Designing a minibinder against a Cryptococcus NAD(P)-binding protein

The target was an NAD(P)-binding protein from Cryptococcus, or possibly one domain of it: MSAANNKNKVVLITGTSQGVGLGLAKSYLERGWTVVTAVRSPETAPKLGGKSILVKIDHSSLTDFKDAVEELKTKHNITRLDTVISNAGANDRGSLLLEADADEFDWDYKVNTRGPLLLYQATRPLLKDDGTFAVISSLAGSITRDFLWERFGLYGASKAAVNYLVRTIHHEEPALKAFTIHPGIVDTYVA

The starting binder had 65 residues: MSERLEITVEVFDDPQEAAEDPELREPALAYAKSYSKKYGNPGATEVVLIFEFAGEVVEYEFPLD

The predicted pose of the binder on its target:
Amino acid sequence: MSAANNKNKVVLITGTSQGVGLGLAKSYLERGWTVVTAVRSPETAPKLGGKSILVKIDHSSLTDFKDAVEELKTKHNITRLDTVISNAGANDRGSLLLEADADEFDWDYKVNTRGPLLLYQATRPLLKDDGTFAVISSLAGSITRDFLWERFGLYGASKAAVNYLVRTIHHEEPALKAFTIHPGIVDTYVA
Amino acid sequence: MSERLEITVEVFDDPQEAAEDPELREPALAYAKSYSKKYGNPGATEVVLIFEFAGEVVEYEFPLD
Repeated sequence: MSAANNKNKVVLITGTSQGVGLGLAKSYLERGWTVVTAVRSPETAPKLGGKSILVKIDHSSLTDFKDAVEELKTKHNITRLDTVISNAGANDRGSLLLEADADEFDWDYKVNTRGPLLLYQATRPLLKDDGTFAVISSLAGSITRDFLWERFGLYGASKAAVNYLVRTIHHEEPALKAFTIHPGIVDTYVA
Repeated sequence: MSERLEITVEVFDDPQEAAEDPELREPALAYAKSYSKKYGNPGATEVVLIFEFAGEVVEYEFPLD
């Protein structure tokens, strides 16, 4: 498979230690991108090899985002990003709102809402003017869709908040390709 | 029987133009492939990207692989 068309492209992806984020990182590597894999615990993260660069970003941290960008510039000579994907996320235990734990609300907000904001702030200086800033969000955060997922109130609120932040980013910087991607639904059709 | 994976891409410009932009499609497609592999959607053979803004929807369908 030829990767020549993506030879000088750089993507940064958070939440790549396992699961969907790991697969996402591998997909970009296979297409010839340089991939910055940002994980909470680099010590135990998979080593992907190739054009991958491992950095520490815990979405709940106030300082990891700027520290990771400084590391990219000073230790890896990465001074330009084409795409940033905010994929890291957290879930709470799930509860009726009347029974919800405020600490779980704070946790969801720190990781799912504040994290993407801080990621945007830290990476924006390296992200090209018409670059891509994508946030993995959720349909659970949709206010207008005609469905209700039971016990997803805290999580859904955190995702609704980040959806609004991404809309705000687009308003402030219309040249950026700022958007959200929501996890899939399998739809079975019988002809 | 046809099965498909639906991935919604919420944009804040014209959904038709967004659906035609490879730079918006690329991360959504990569996500869809990884999501399908991780969460056991082996019956899904196609992905539908649903580009959405302000009630306007544009769908783009392609093979999941």

The site centred on a target strand running through Lys177, Phe179 and His182. The binder paired its first strand with this one and laid its second helix across target Val20, Tyr28, Arg31 and Ile181, while a binder loop reached target His170. Every structure and binding outcome here was computed, and none was measured.

In each round, a script mutated the incumbent, the best design so far. Mutations were carried forward only if they improved the prediction.

1. Met1→Arg changed the binder's first residue, which lay against target Thr188 and Val190. Predicted affinity was essentially unchanged, and the incumbent stayed. Arginine only grazed Thr188, while binder Ala28 gained contact with target Ile181. The terminal methionine probably contributed little.

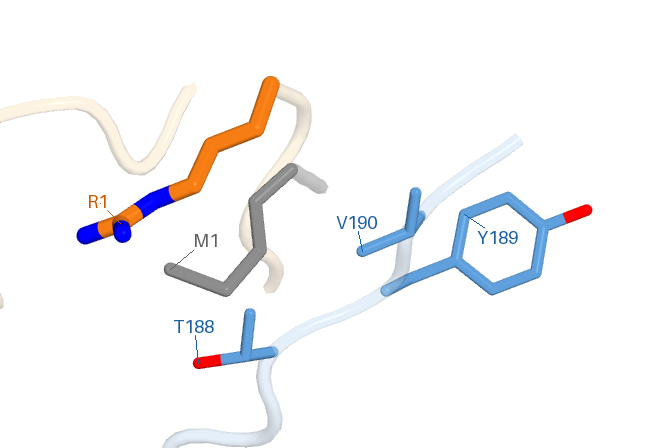
Met1→Arg near target Thr188, Tyr189 and Val190, with the old side chain gray, the new one orange and target residues blue. Only one of the repeated predictions is pictured each time, with dashes for its possible hydrogen bonds; some don't hold up in repeat predictions, and the text doesn't count them.

2. Tyr39→Phe removed the hydroxyl from a ring in the second helix that touched target Val20. The mutation was predicted to be tolerated, without benefit. Phenylalanine kept the contact, suggesting that the ring was enough for this nonpolar neighbour.

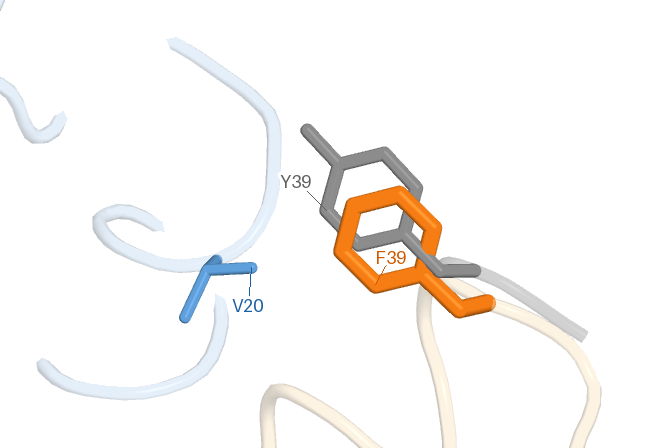
Tyr39→Phe beside target Val20.

3. Met1→Leu, Phe12→Tyr, Glu26→Asp and Asn41→Glu came together. On the target, the methionine had touched Thr188 and Val190, the phenylalanine Val166, Arg167 and His170, the glutamate Tyr28, Arg31 and Trp33, and the asparagine Val186. Predicted affinity held level. Binder Tyr12 preserved the ring's contacts and Leu1 still reached target Val190, but binder Asp26 lost the salt bridge to target Arg31, and binder Glu41 found no lasting partner. The lost contacts may have been dispensable or offset elsewhere.

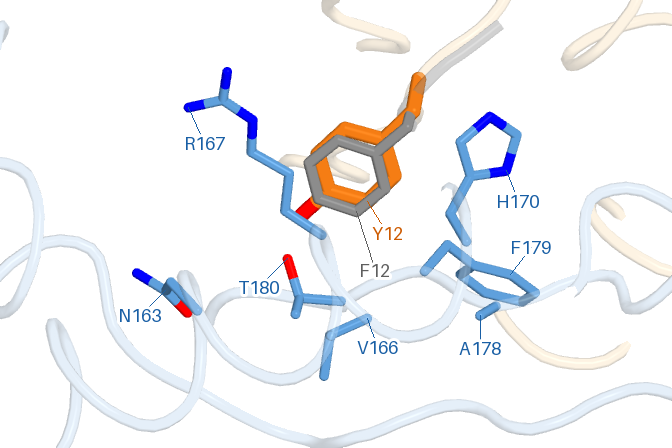
Phe12→Tyr among target Val166, Arg167 and His170.

4. Asn41→Asp put a negative charge on a loop residue that rested against target Val186. The predicted effect was neutral. Aspartate gave up that contact and merely brushed target Thr188 and Tyr189, so this position seemed peripheral.

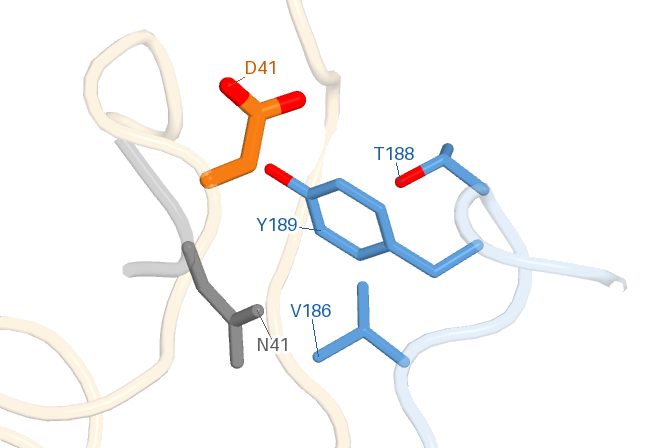
Asn41→Asp with target Val186, Thr188 and Tyr189.

5. Leu5→Ile moved the branch point of a side chain that met target Gly184, just ahead of the binder's first strand. Modelled binding stayed about the same. Isoleucine made no consistent contact, and binder Asn41 left target Val186. Neither contact appeared essential.

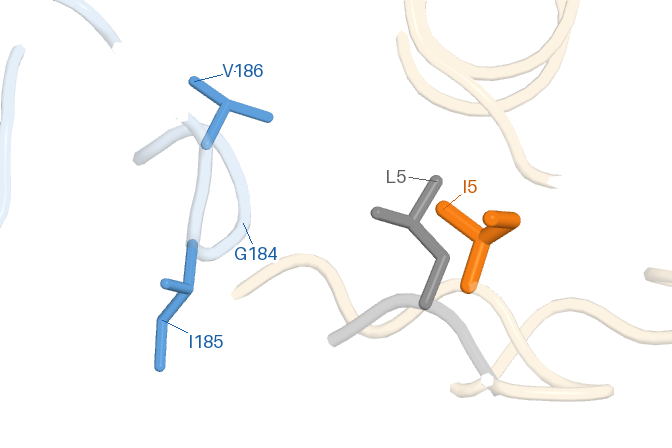
Leu5→Ile alongside target Gly184, Ile185 and Val186.

6. This round combined Phe12→Trp, Glu26→Asp, Asp21→Glu and Lys38→Ile. The phenylalanine had lain against target Val166, Arg167 and His170, the two acids had formed salt bridges with target Arg31 and Lys177 respectively, and the lysine had touched target Gly19 and Val20. Predicted affinity hardly moved. Both of those bridges disappeared and tryptophan lost Val166, while isoleucine kept the lysine's partners. A new backbone hydrogen bond between binder Glu23 and target Thr132 may have compensated in part.

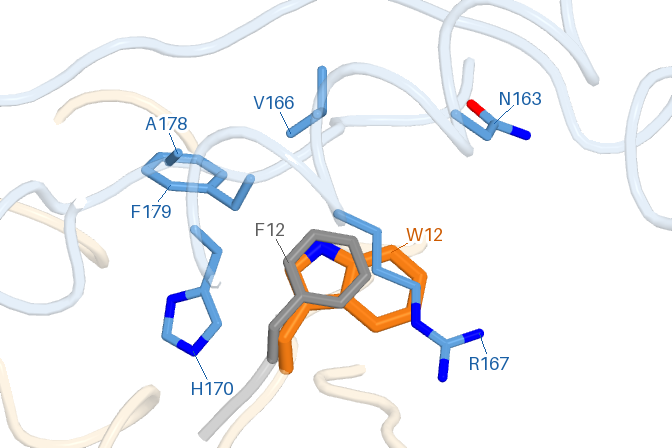
Phe12→Trp near target Val166, Arg167 and His170.

7. Glu26→Asp, now alone, shortened a helix residue that touched target Tyr28, paired with Arg31 and hydrogen-bonded to Trp33. It was predicted neither to strengthen nor to weaken binding. Aspartate kept the charge but scarcely reached Tyr28 and Arg31. The salt bridge apparently offered little net benefit, as is common where water competes for charged groups.

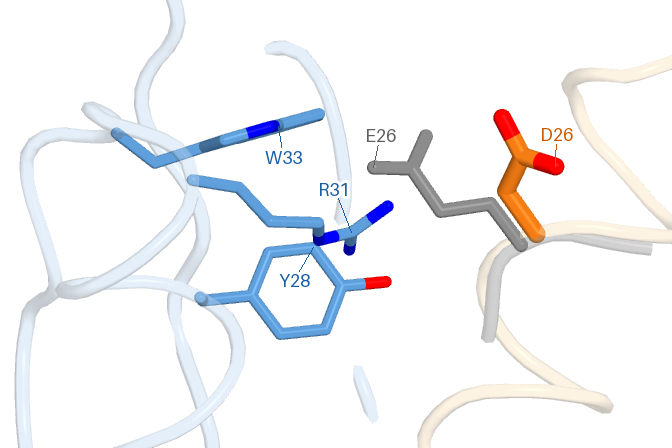
Glu26→Asp facing target Tyr28, Arg31 and Trp33.

8. Glu3→Leu replaced a loop acid that skimmed target Val186, Asp187 and Thr188. There was no appreciable change in predicted affinity. Leucine settled more closely against Val186 and Thr188, but extra packing so near a potentially mobile chain end may have been worth little.

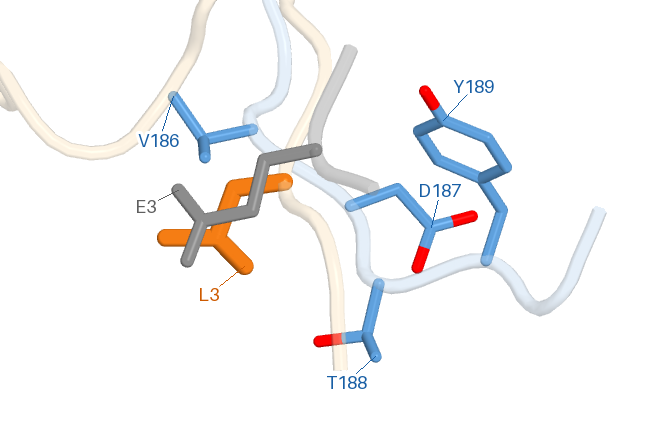
Glu3→Leu beside target Val186, Asp187 and Thr188.

9. Glu6→Ile altered a strand residue whose backbone bonded to target Ile185 and whose charge sat near the similarly charged target Asp187. The prediction was a tie with the incumbent. Isoleucine kept the hydrogen bond and touched both residues. Any relief from repulsion was perhaps small, or cancelled as binder Lys33 approached the positive target Arg31.

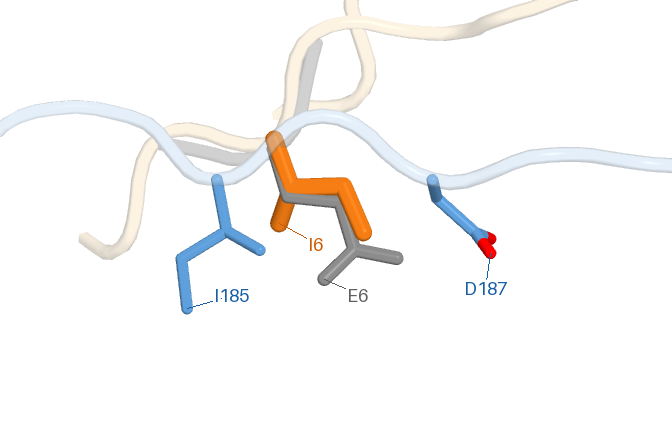
Glu6→Ile with target Ile185 and Asp187.

10. Leu5→Met, Val11→Tyr, Tyr31→Gln and Glu52→Gln were made together. On the target, the leucine had met Gly184, the valine had grazed Phe179, the tyrosine had nestled among Val20, Ile136, Ile181 and Pro183, and the glutamate had paired with Arg145. Predicted affinity decreased, and the set was dropped. The new tyrosine reached target His170, Lys177 and Phe179, but methionine made only glancing contact, the salt bridge vanished, and binder Gln31 retained only target Ile181. Putting a polar amide in that hydrophobic patch was a plausible cause, though this round did not isolate it.

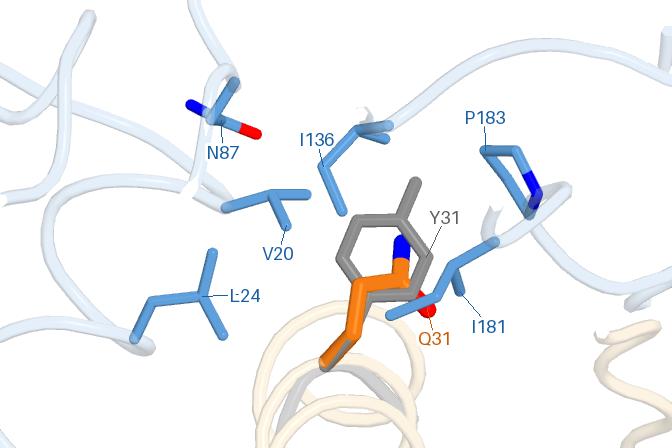
Tyr31→Gln among target Val20, Ile136, Ile181 and Pro183.

11. Glu26→Trp put a large aromatic ring in place of the acid that engaged target Tyr28, Arg31 and Trp33. Binding was predicted to remain much as before. Tryptophan lay against target Ser27, Tyr28 and Arg31, and binder Glu23 switched its salt bridge from target Lys177 to Lys9. Having accepted both aspartate and tryptophan, position 26 looked permissive.

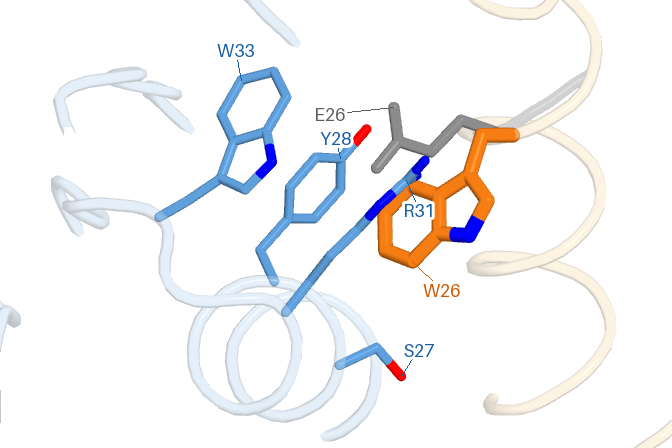
Glu26→Trp near target Ser27, Tyr28, Arg31 and Trp33.

12. Arg4→Asn, Glu6→Asn, Ile7→Trp and Asp21→Leu came as a set. The arginine and glutamate had made backbone hydrogen bonds to target Asp187 and Ile185, the isoleucine had touched target Gly184, and the aspartate had paired with target Lys177. Predicted affinity was far lower, and the incumbent stood. The binder could no longer be placed reliably, leaving no contacts to explain the loss. Disturbed strand pairing was one possibility, since three mutations fell in or near the first strand.

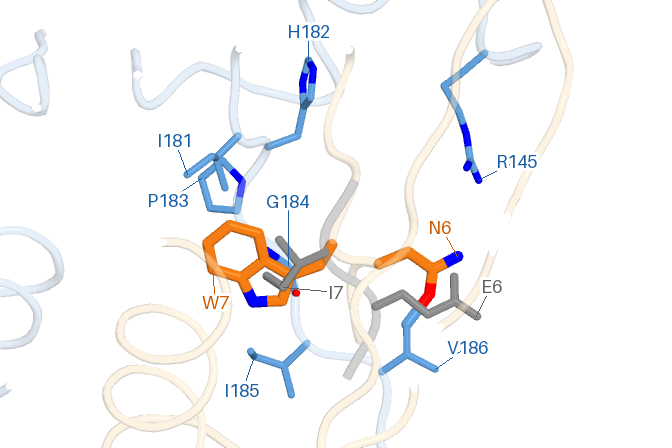
Ile7→Trp and Glu6→Asn along target His182, Pro183, Gly184 and Ile185.

13. Glu6→Asp shortened the acid that sat near target Asp187 and bonded through its backbone to target Ile185. The mutation was predicted to be tolerated but brought no gain. The backbone bond shifted to target Gly184, suggesting some play at this end of the strand.

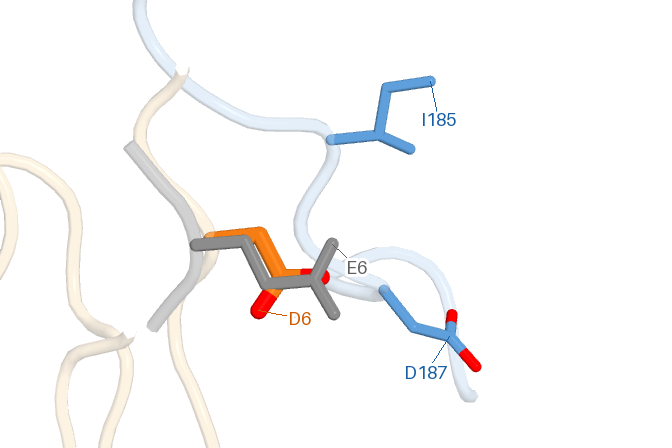
Glu6→Asp beside target Ile185 and Asp187.

14. Ile7→Phe enlarged a strand residue that contacted target Gly184. Predicted affinity remained comparable. The ring added target Pro183, but binder Tyr35 lost its hydrogen bond to the target's Gly184 backbone, and binder Leu5 and Leu24 also lost packing. Gains and losses may have balanced.

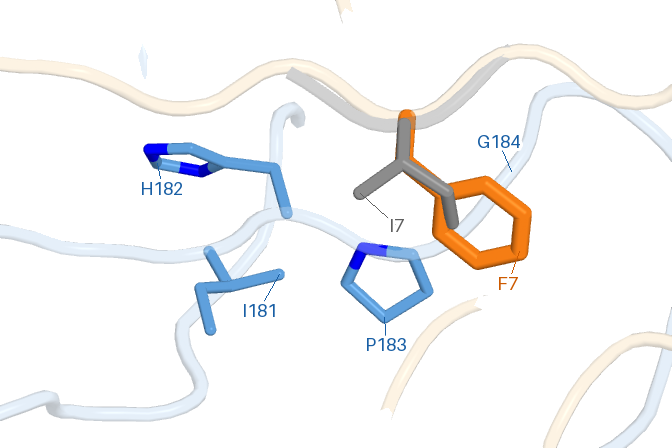
Ile7→Phe near target Pro183 and Gly184.

15. Ala30→Leu lengthened a residue in the second helix that only just reached target Leu24, Ser27, Tyr28 and Arg31. Predicted affinity increased, and this design became the incumbent. Leucine rested against Ser27, Tyr28 and Arg31, and binder Ala28 met target Ile181, although binder Glu26 lost target Trp33. The larger nonpolar side chain, well suited to a helix, probably filled space that alanine had left open.

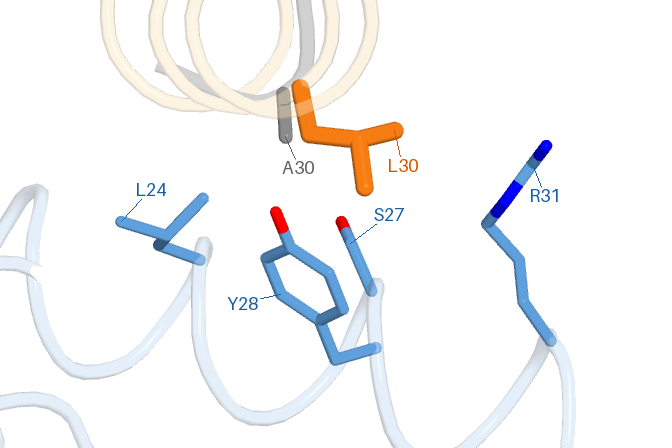
Ala30→Leu facing target Leu24, Ser27, Tyr28 and Arg31.

16. Glu6→Asp was tried on the new incumbent, where the glutamate only brushed target Pro183, Gly184 and Ile185. The predicted effect was negligible, and the mutation was not kept. Aspartate made faint contact with Gly184 alone, so the length of this acid again seemed unimportant.

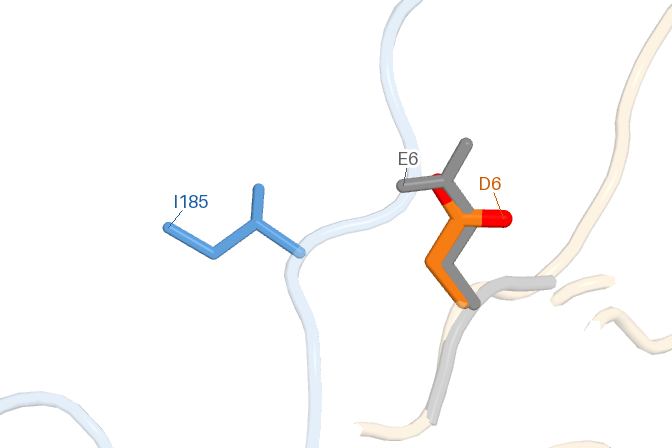
Glu6→Asp next to target Ile185.

17. Tyr31→Ile exchanged the ring lying against target Val20, Ile136 and Ile181 for a smaller hydrophobic group. It was predicted to weaken binding and was discarded. Isoleucine kept Ile136 and Ile181 and reached target Leu24, but lost Val20. Binder Ala28 also left target Ile181, and binder Ser34 lost its hydrogen bond to the target's Leu24 backbone. Hydrophobicity alone seemed insufficient, and a need for the ring's reach would also fit the earlier glutamine variant.

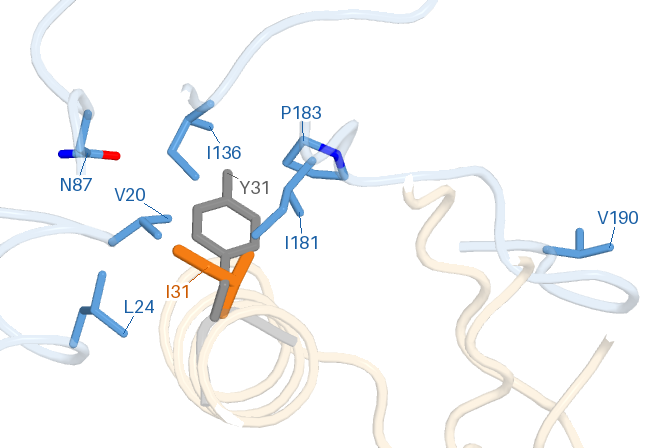
Tyr31→Ile among target Val20, Leu24, Ile136 and Ile181.

18. Arg4→Asn, Thr8→Val, Glu10→Gln and Leu24→Ile were combined. On the target, the arginine had grazed Val186, the threonine and glutamate had made backbone hydrogen bonds to His182 and Thr180, and the leucine had touched Phe179. Predicted affinity was higher, and all four were carried forward. Both backbone bonds survived, valine's side chain met target Leu139 in place of His182, and glutamine now lay against His182. Isoleucine added target Lys177, asparagine had no stable partner, and binder Glu23 gained a salt bridge to target Lys128 and a backbone hydrogen bond to target Thr132. Better packing along the paired strands may have helped, but no single mutation could be credited.

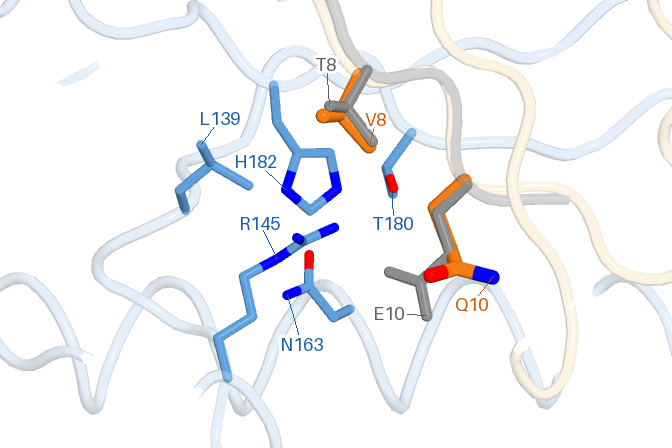
Thr8→Val and Glu10→Gln with target Leu139, Thr180 and His182.

The best design overall carried Ala30→Leu together with Arg4→Asn, Thr8→Val, Glu10→Gln and Leu24→Ile: MSENLEIVVQVFDDPQEAAEDPEIREPALLYAKSYSKKYGNPGATEVVLIFEFAGEVVEYEFPLD

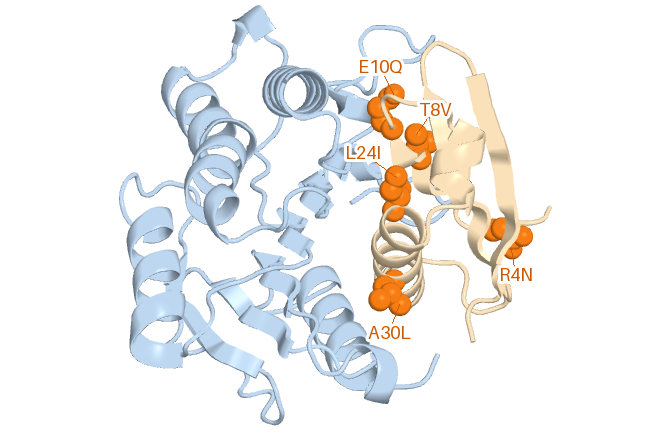
The final complex, with the target pale blue, the binder pale orange and side chains that differ from the start as orange spheres.

The predictions favored a binder that paired a strand with the target and covered the neighbouring nonpolar surface with a helix. On that helix, single mutations supported leucine over alanine at position 30, against target Ser27, Tyr28 and Arg31, and tyrosine over isoleucine at position 31, spanning target Val20, Ile136 and Ile181. On the strand, binder positions 8 and 10 supplied backbone hydrogen bonds. Nonpolar Val8 and neutral Gln10 were favored there, though only as a group with binder Asn4 and Ile24. Binder position 12 held a ring against target Arg167 and His170, but only aromatic residues were tried there.

Little was predicted to be gained from single changes near the binder's N terminus or at positions 39 and 41, and the salt bridge from position 26 appeared optional. The predictions argued against the combined changes that included tryptophan at position 7 and, most directly, against trading the ring at position 31 for a smaller side chain.